# A nanobody interface on a VapC family toxin

The target was a bacterial VapC family toxin from a type II toxin-antitoxin system: MPEIFVDTVAWIALVNTRDSLHEKAKEVFANLRRRNYQFVTTEFVFLEFANALSAPDFRAKAAIFIEGLRKSAEIEIIPASSELFRLGFELYKNRSDKEWSIVDCISFIVMEEMKISEAFTEDHHFEQAGFIKLL

The starting nanobody was: QVQLVESGGGLVQAGGSLRLSCAASGFTFSNYLVAWYRQAPGKEREWVAAINPKTGSTRYADSVKGRFTISRDNAKNTVYLQMNSLKPEDTAVYYCNVFGLDDDLDIYDYWGQGTQVTVSA

The two are predicted to dock like this:
């Protein structure tokens, strides 16, 4: 079963119809589902997603979306943990030459540990870290 | 196949009331977030009210709290927006929105065509 890591920008694009990537994100997501991909994400990504959609016009949609993802066998959600934070923070500290957020760094740690090479994102930081982006 | 039809708009004097309806076909409201939005001329669309599909709890924008009430009638597959103490600032096209994510990860985000509400001074 092929695996793909899903980044915050992809989740936002799927929920927000006014996002410039909305239609492309829907198309990519549908294609990956038809190809029986397992989607991997983290609770740190969900934290970032929920923070971005805190305004009243999106807050309820974000909550419904996260609850729906938690129920799906196609979605693996890596729990937040102090160990993941620590590993991601070490990468963040050690790559002072990059603009990678700590959430990006945690995502990269998860991808390396799980041997995932593909990311559902348009964020060029994933390419800089050696991954293949699909948005 | 999924259709949302808003109705109940019209012209009303400030201080008056209107009740908007959003009737759905092709799915059932009870499983989805239902919200009302509005768009005034030259402005961005803004959220007005929502009803949570599982808890039945309601939420309102600050500008309409205490004046507007969202409710649902699952037997009629219809959601209502009771608008009281209307102000000229409430003048807008009102849209019904349905949002949800099903067990197959299909995303539902449907909009009606809107109903005009005009509040005269």
């Amino acid at each position: 079963m092929p695996e793909i890591f899903v980044d915050t920008v992809a989740w936002i694009a799927l929920v927000n119809t006014r996002d410039s990537l909305h239609e492309k994100a829907k198309e990519v997501f549908a294609n990956l589902r038809r190809r029986n991909y397992q989607f991997v994400t983290t609770e740190f990504v969900f934290l970032e997603f929920a923070n971005a959609l805190s305004a009243p016009d999106f807050r309820a949609k974000a909550a419904i979306f996260i609850e729906g993802l938690r129920k799906s066998a196609e979605i693996e959600i890596i729990p937040a943990s102090s160990e993941l934070f620590r590993l991601g923070f070490e990468l963040y500290k050690n790559r002072s030459d990059k603009e990678w957020s700590i959430v990006d760094c945690i995502s990269f740690i998860v991808m390396e540990e799980m041997k995932i090479s593909e990311a559902f994102t348009e964020d060029h930081h994933f390419e800089q870290a050696g991954f293949i982006k699909l948005l | 196949q999924v259709q949302l039809v808003e109705s109940g708009g019209g012209l009303v004097q400030a201080g008056g009331s209107l009740r908007l309806s959003c009737a759905a076909s092709g799915f059932t409201f009870s499983n989805y977030l239902v919200a009302w939005y509005r768009q005034a001329p030259g402005k961005e669309r803004e959220w007005v009210a929502a009803i949570n599909p599982k808890t039945g709890s309601t939420r309102y924008a600050d500008s309409v709290k205490g004046r507007f009430t969202i409710s649902r009638d699952n037997a009629k597959n219809t959601v209502y927006l009771q608008m009281n103490s209307l102000k000229p600032e409430d003048t807008a096209v009102y849209y019904c929105n349905v949002f949800g994510l099903d067990d197959d990860l299909d995303i539902y985000d449907y909009w009606g065509q809107g109903t005009q509400v005009t509040v005269s001074a």

The site centred on the target's helical residues from Ala60 to Lys71, with Leu14, Val15, Phe29 and Arg33 nearby. The binder's CDR3 laid Phe99, Leu101, Leu105 and Ile107 across this largely hydrophobic surface, while its Asp106 and Asp109 formed salt bridges with the target's Arg33 and Lys61. Numbering runs sequentially along each chain, without an antibody scheme.

Every structure and outcome here was computed, and none rests on a binding measurement. Each variant was built from and compared with the template, the best design up to that point.

## The rim of the site

The first variant combined K54D in CDR2 with D109T in CDR3, and predicted binding was weaker. The binder's Lys54 had sat near the target's like-charged Lys71, but Asp54 formed no lasting contact in its place. Thr109 still rested on the target's Thr17 but could not keep the salt bridge to Lys61. Either swap could have been responsible.

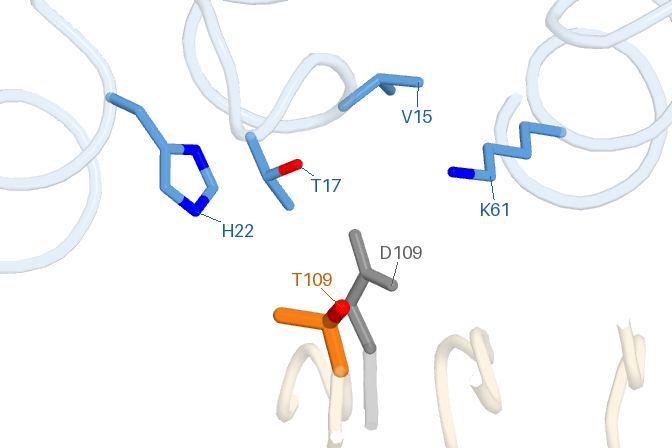
D109T beside the target's Thr17 and Lys61, with the old side chain gray, the new one orange and target residues blue. The close-ups each come from a single predicted structure, whose polar contacts are dashed; the text follows the consensus of the predictions, so the two can differ.

Predicted binding also weakened with R59D in CDR2 and G100Y in CDR3. The binder's Arg59 had grazed the target's Arg59 and Ala60, whereas Asp59 only brushed Pro56. Gly100 had lain lightly against the target's Ile64, and the much larger tyrosine found no steady partner. Elsewhere, the binder's Asp109 gained a hydrogen bond to Thr17, while its Leu101 came off Leu69.

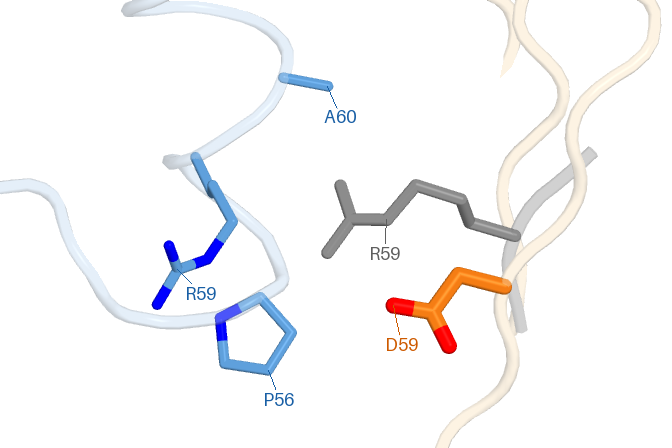
R59D near the target's Pro56, Arg59 and Ala60.

With D106P and D109N, both in CDR3, predicted binding was far weaker. These aspartates had paired with the target's Arg33 and Lys61, and neither replacement carried a charge. Proline also restricts the backbone and may have distorted the loop. The variant could not be placed reliably on the target, so its new contacts were unknown.

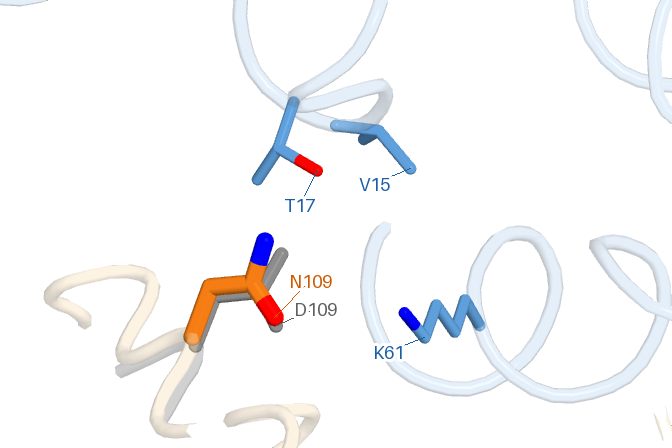
D109N near the target's Val15, Thr17 and Lys61, with the variant overlaid on the template's pose.

Pairing L33P in CDR1 with R59Y in CDR2 made predicted binding much weaker, again without a trustworthy arrangement of the complex. The binder's Leu33 had covered the target's Ala60 and Lys61, while position 59 had made only glancing contact. Proline is shorter than leucine and lacks a backbone amide hydrogen, so it plausibly disturbed both packing and local structure, though the tyrosine may have contributed.

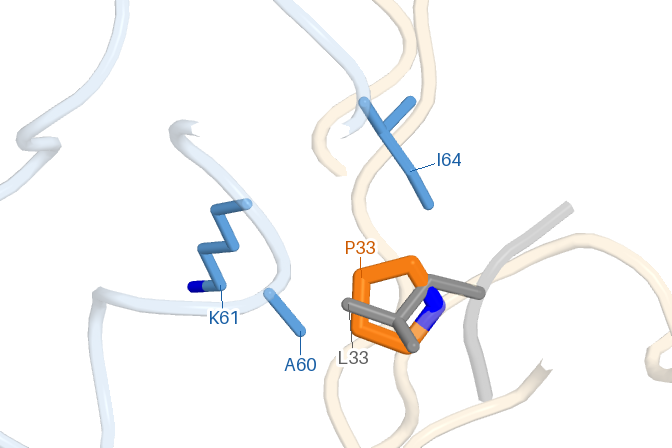
L33P beside the target's Ala60, Lys61 and Ile64.

## The hydrophobic surface and its neighbours

The CDR3 swaps F99L and L105K led to far weaker predicted binding. Phe99 had nestled against the target's Val15, Lys61 and Ile64, and Leu105 among its Phe29, Arg33, Ser72, Glu74 and Ile75. No dependable pose emerged. Leucine probably filled less space than the ring, and lysine would have brought a charge into a partly nonpolar pocket beside an arginine.

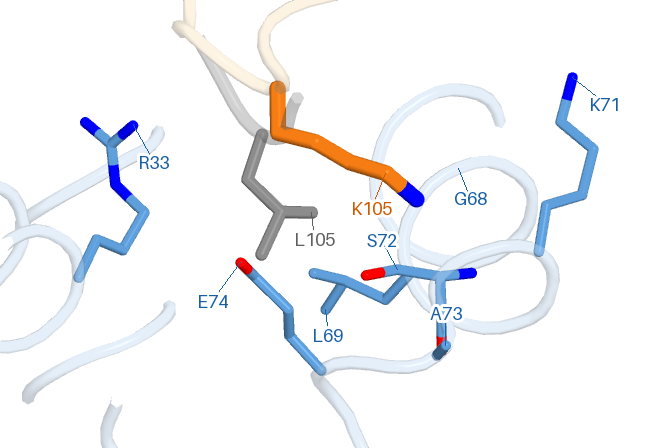
L105K near the target's Arg33, Leu69, Ser72 and Glu74, with the variant superimposed on the template's pose.

F99V with I107K likewise gave much weaker predicted binding and an uncertain placement. Valine shrank the binder's position 99 further. Its Ile107 had lain against the target's Leu14, Phe29 and Phe65, a greasy cluster offering nothing to compensate a buried lysine charge. Both swaps could have hurt.

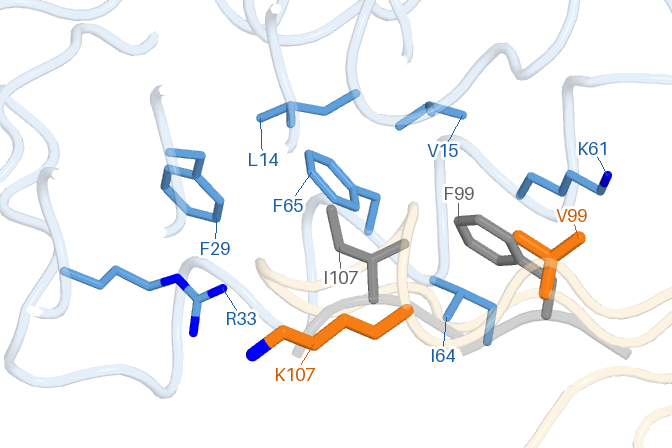
F99V and I107K among the target's Leu14, Val15, Phe29, Ile64 and Phe65, with the variant set on the template's pose.

A variant carrying L33I in CDR1 and P53N in CDR2 was predicted to bind more weakly. Ile33 kept the target's Ala60 but traded Lys61 for Ile64, and the polar Asn53 gave up proline's contact with Ile64. The binder's Phe99 also left Ile64, Leu101 left Leu69, and Tyr37 lost its hydrogen bond to the Asp57 backbone. Its Leu105 reached Leu69 and Asp109 hydrogen-bonded to Thr17, but these gains apparently fell short.

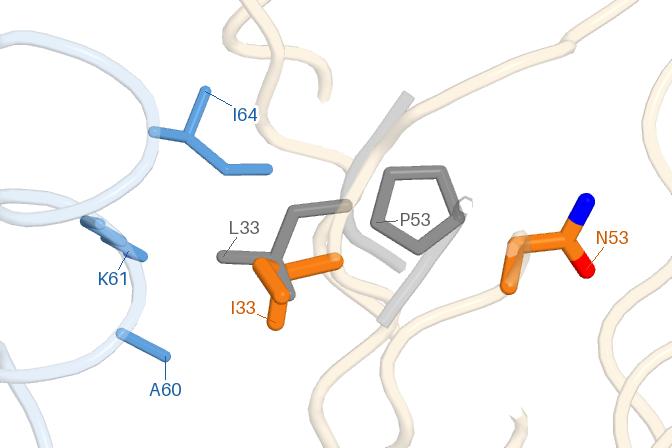
L33I and P53N near the target's Ala60, Lys61 and Ile64.

Predicted binding became far weaker under the CDR3 swaps N97A, F99L and D109E. All of these positions had engaged the target's Lys61: Asn97 by a hydrogen bond, Phe99 by packing and Asp109 by a salt bridge. Alanine's side chain cannot hydrogen-bond, leucine lacks the ring, and glutamate holds its charge farther out. With no credible pose, their effects could not be separated.

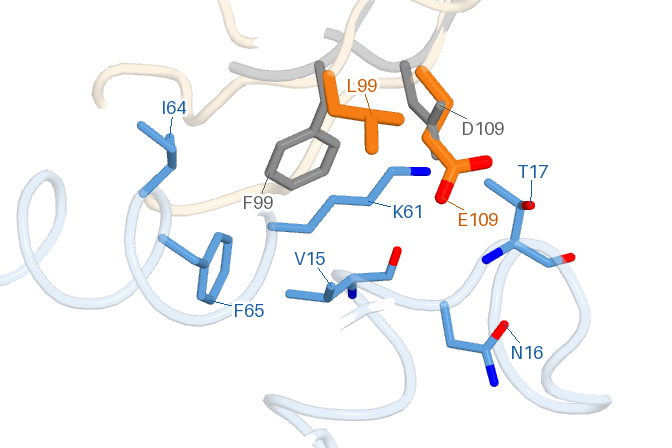
F99L and D109E near the target's Val15, Thr17, Lys61 and Ile64, with the variant overlaid on the template's pose.

L101Y and I107N together produced much weaker predicted binding, and the binder's position was left unresolved. Its Leu101 had lain over the target's Phe65, Gly68 and Leu69, where tyrosine may have been too bulky. Asparagine at 107, like lysine before it, offered a polar group to a nonpolar cluster.

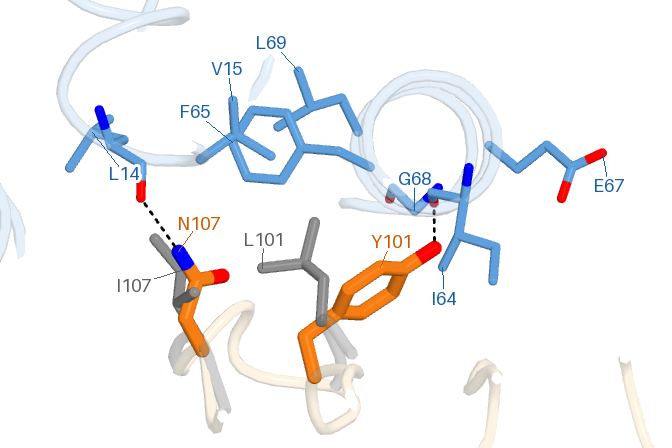
L101Y and I107N beside the target's Leu14, Phe65, Gly68 and Leu69.

For P53Y, L105K and D109M, predicted binding was also far weaker. The swaps put a large ring where the binder's Pro53 had met the target's Ile64, charged the pocket-filling position 105, and removed the acid facing Lys61. No reliable complex resulted. L105K had now appeared in two much weaker variants, which cast suspicion on it without isolating it.

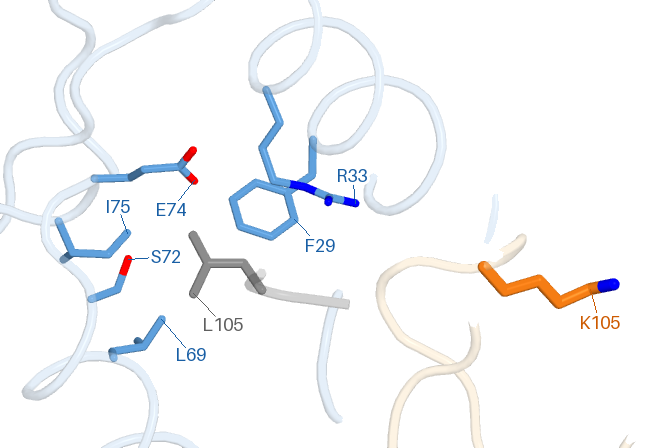
L105K among the target's Phe29, Arg33, Glu74 and Ile75, with the variant superimposed on the template's pose.

## Around the target's Ile64 and Arg33

L33F with D106G left predicted binding much weaker. The binder's Phe33 lay against the target's Ala60 and Ile64 and, like Ile33 earlier, missed Lys61. Gly106 lost the Arg33 salt bridge and had no stable contact. The binder's Leu101 and Leu105 slipped from Leu69 and Glu74 respectively, although Asp109 gained a hydrogen bond to Thr17. Glycine's flexibility may have loosened CDR3.

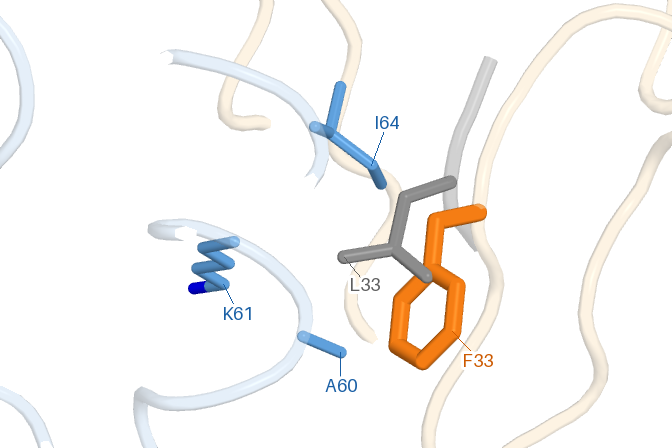
L33F beside the target's Ala60, Lys61 and Ile64.

The combination of R59V, F99H and G100D yielded far weaker predicted binding, with no pose firm enough to interpret. The binder's positions 59 and 100 had only skimmed the target. Histidine kept a ring at 99, but a smaller, more polar one, and aspartate added a charge near the target's Ile64. Both seemed poorly suited to this nonpolar stretch.

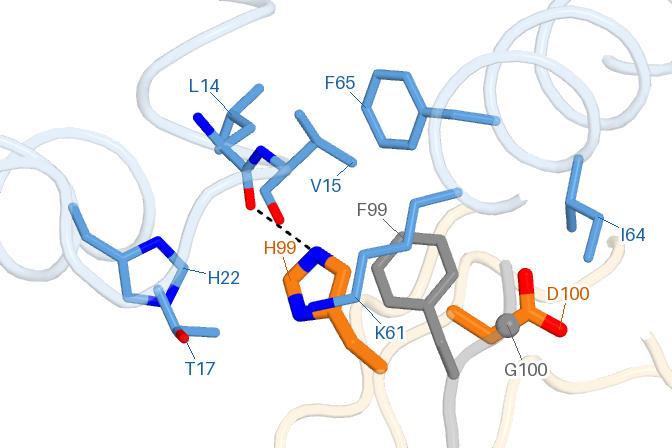
F99H and G100D near the target's Val15, Lys61, Ile64 and Phe65.

With N52I and P53I in CDR2 and D103S in CDR3, predicted binding was stronger, and this variant became the template. Asn52 and Asp103 had lacked steady partners; now Ile52 brushed the target's Ile64 and Ser103 brushed Ser72. Ile53 dropped proline's contact with Ile64, while the binder's Leu105 reached the target's Phe39. The binder also lost Tyr37's hydrogen bond to Asp57 and the bonds from Asn97 and Asp109 to Lys61. Better nonpolar packing may have outweighed those losses, but no single swap could be credited.

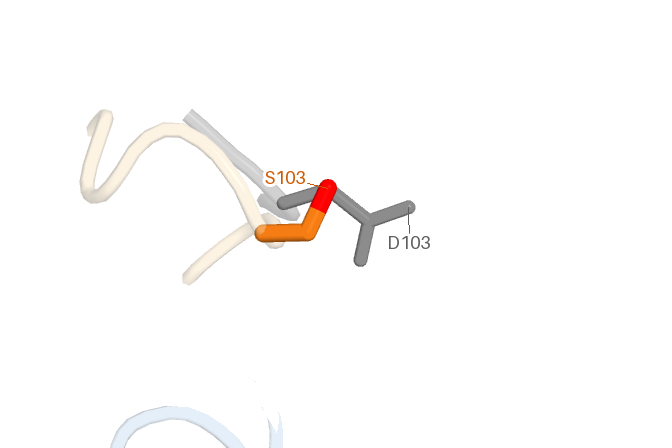
D103S, with no target residue near enough to be drawn.

L101I and D106R, added to that template, strengthened predicted binding and were carried forward. The binder's Ile101 kept the target's Phe65 and Gly68 but not Leu69. Arg106 replaced the salt bridge with a like charge near the target's Arg33, and Leu105 stopped packing against that arginine. These contacts did not explain the gain, though they showed that the salt bridge was dispensable in this setting.

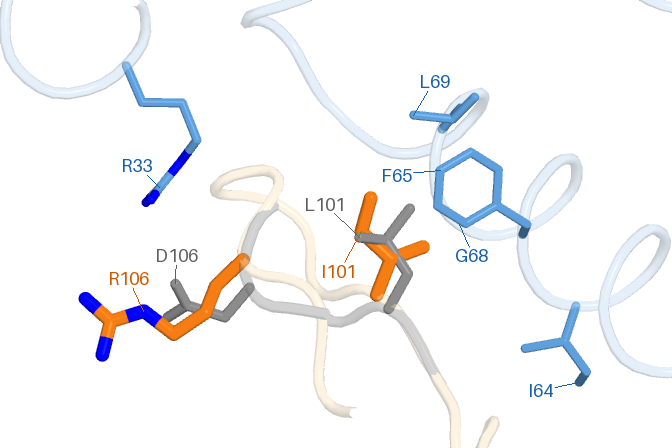
L101I and D106R near the target's Arg33, Phe65, Gly68 and Leu69.

## Outlying positions in CDR1 and CDR2

Adding F29A in CDR1 and T55D in CDR2 gave stronger predicted binding, and both swaps were kept. Neither binder position held a steady target contact before or after. However, the binder's Asn97 regained its hydrogen bond to Lys61, and Arg106 no longer sat close to the target's Arg33. The effect was presumably indirect, perhaps a shift in how the loops settled.

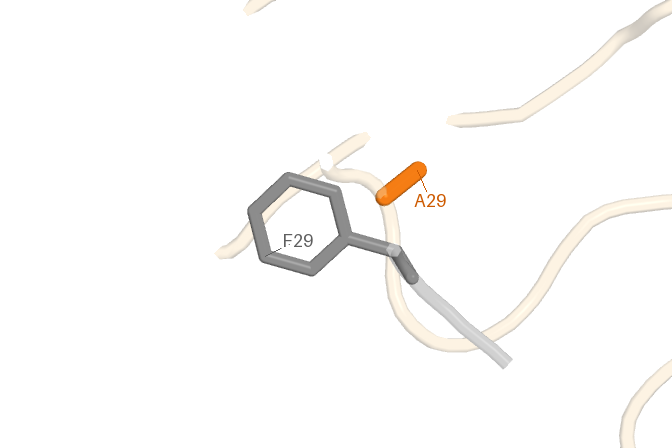
F29A in the binder, with no target residue close enough to appear.

## What the target wants from a binder

That last variant was the best overall, with a confidently modelled interface and far stronger predicted binding than the start. It carried F29A, N52I, P53I, T55D, L101I, D103S and D106R.

Its sequence was: QVQLVESGGGLVQAGGSLRLSCAASGFTASNYLVAWYRQAPGKEREWVAAIIIKDGSTRYADSVKGRFTISRDNAKNTVYLQMNSLKPEDTAVYYCNVFGIDSDLRIYDYWGQGTQVTVSA

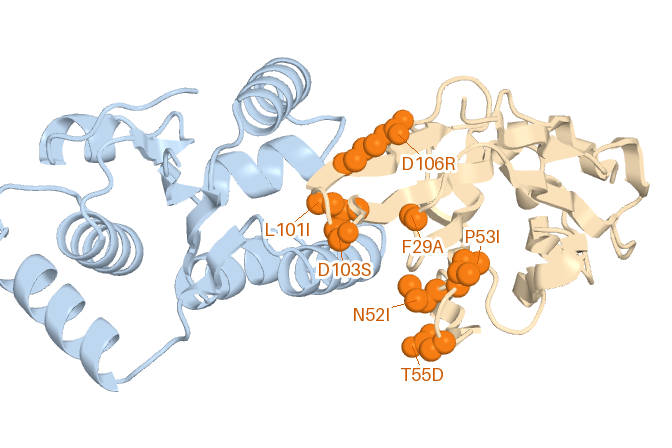
The final complex, with the target pale blue, the binder pale orange and side chains that differ from the start as orange spheres.

The predictions favored a hydrophobic CDR3. Phe99 covered the target's Val15, Lys61 and Phe65, Ile101 lay on Phe65 and Gly68, and Ile107 met Leu14, Phe29 and Phe65. Leu105 filled the pocket lined by the target's Phe29, Phe39, Leu69 and Ile75. Beside these, the binder's Leu33, Ile52 and Arg59 covered the helix from Ala60 to Ile64, and its framework Trp47 rested on Pro56 and Asp57.

Polar contacts in the final model ran from the binder's Asn97 to Lys61, from Glu44 and the Arg45 backbone to Arg18, and through backbone hydrogen bonds from CDR3 to Arg33 and Ser72. Neither starting CDR3 salt bridge survived, and like charges were tolerated near the target's Lys71 and Glu74.

Since swaps always came in groups, the cautions apply to combinations. The predictions favored keeping Leu33 and Asp109, and avoiding smaller or more polar residues at 99, tyrosine at 101, lysine at 105, polar side chains at 107, and proline or glycine at 106.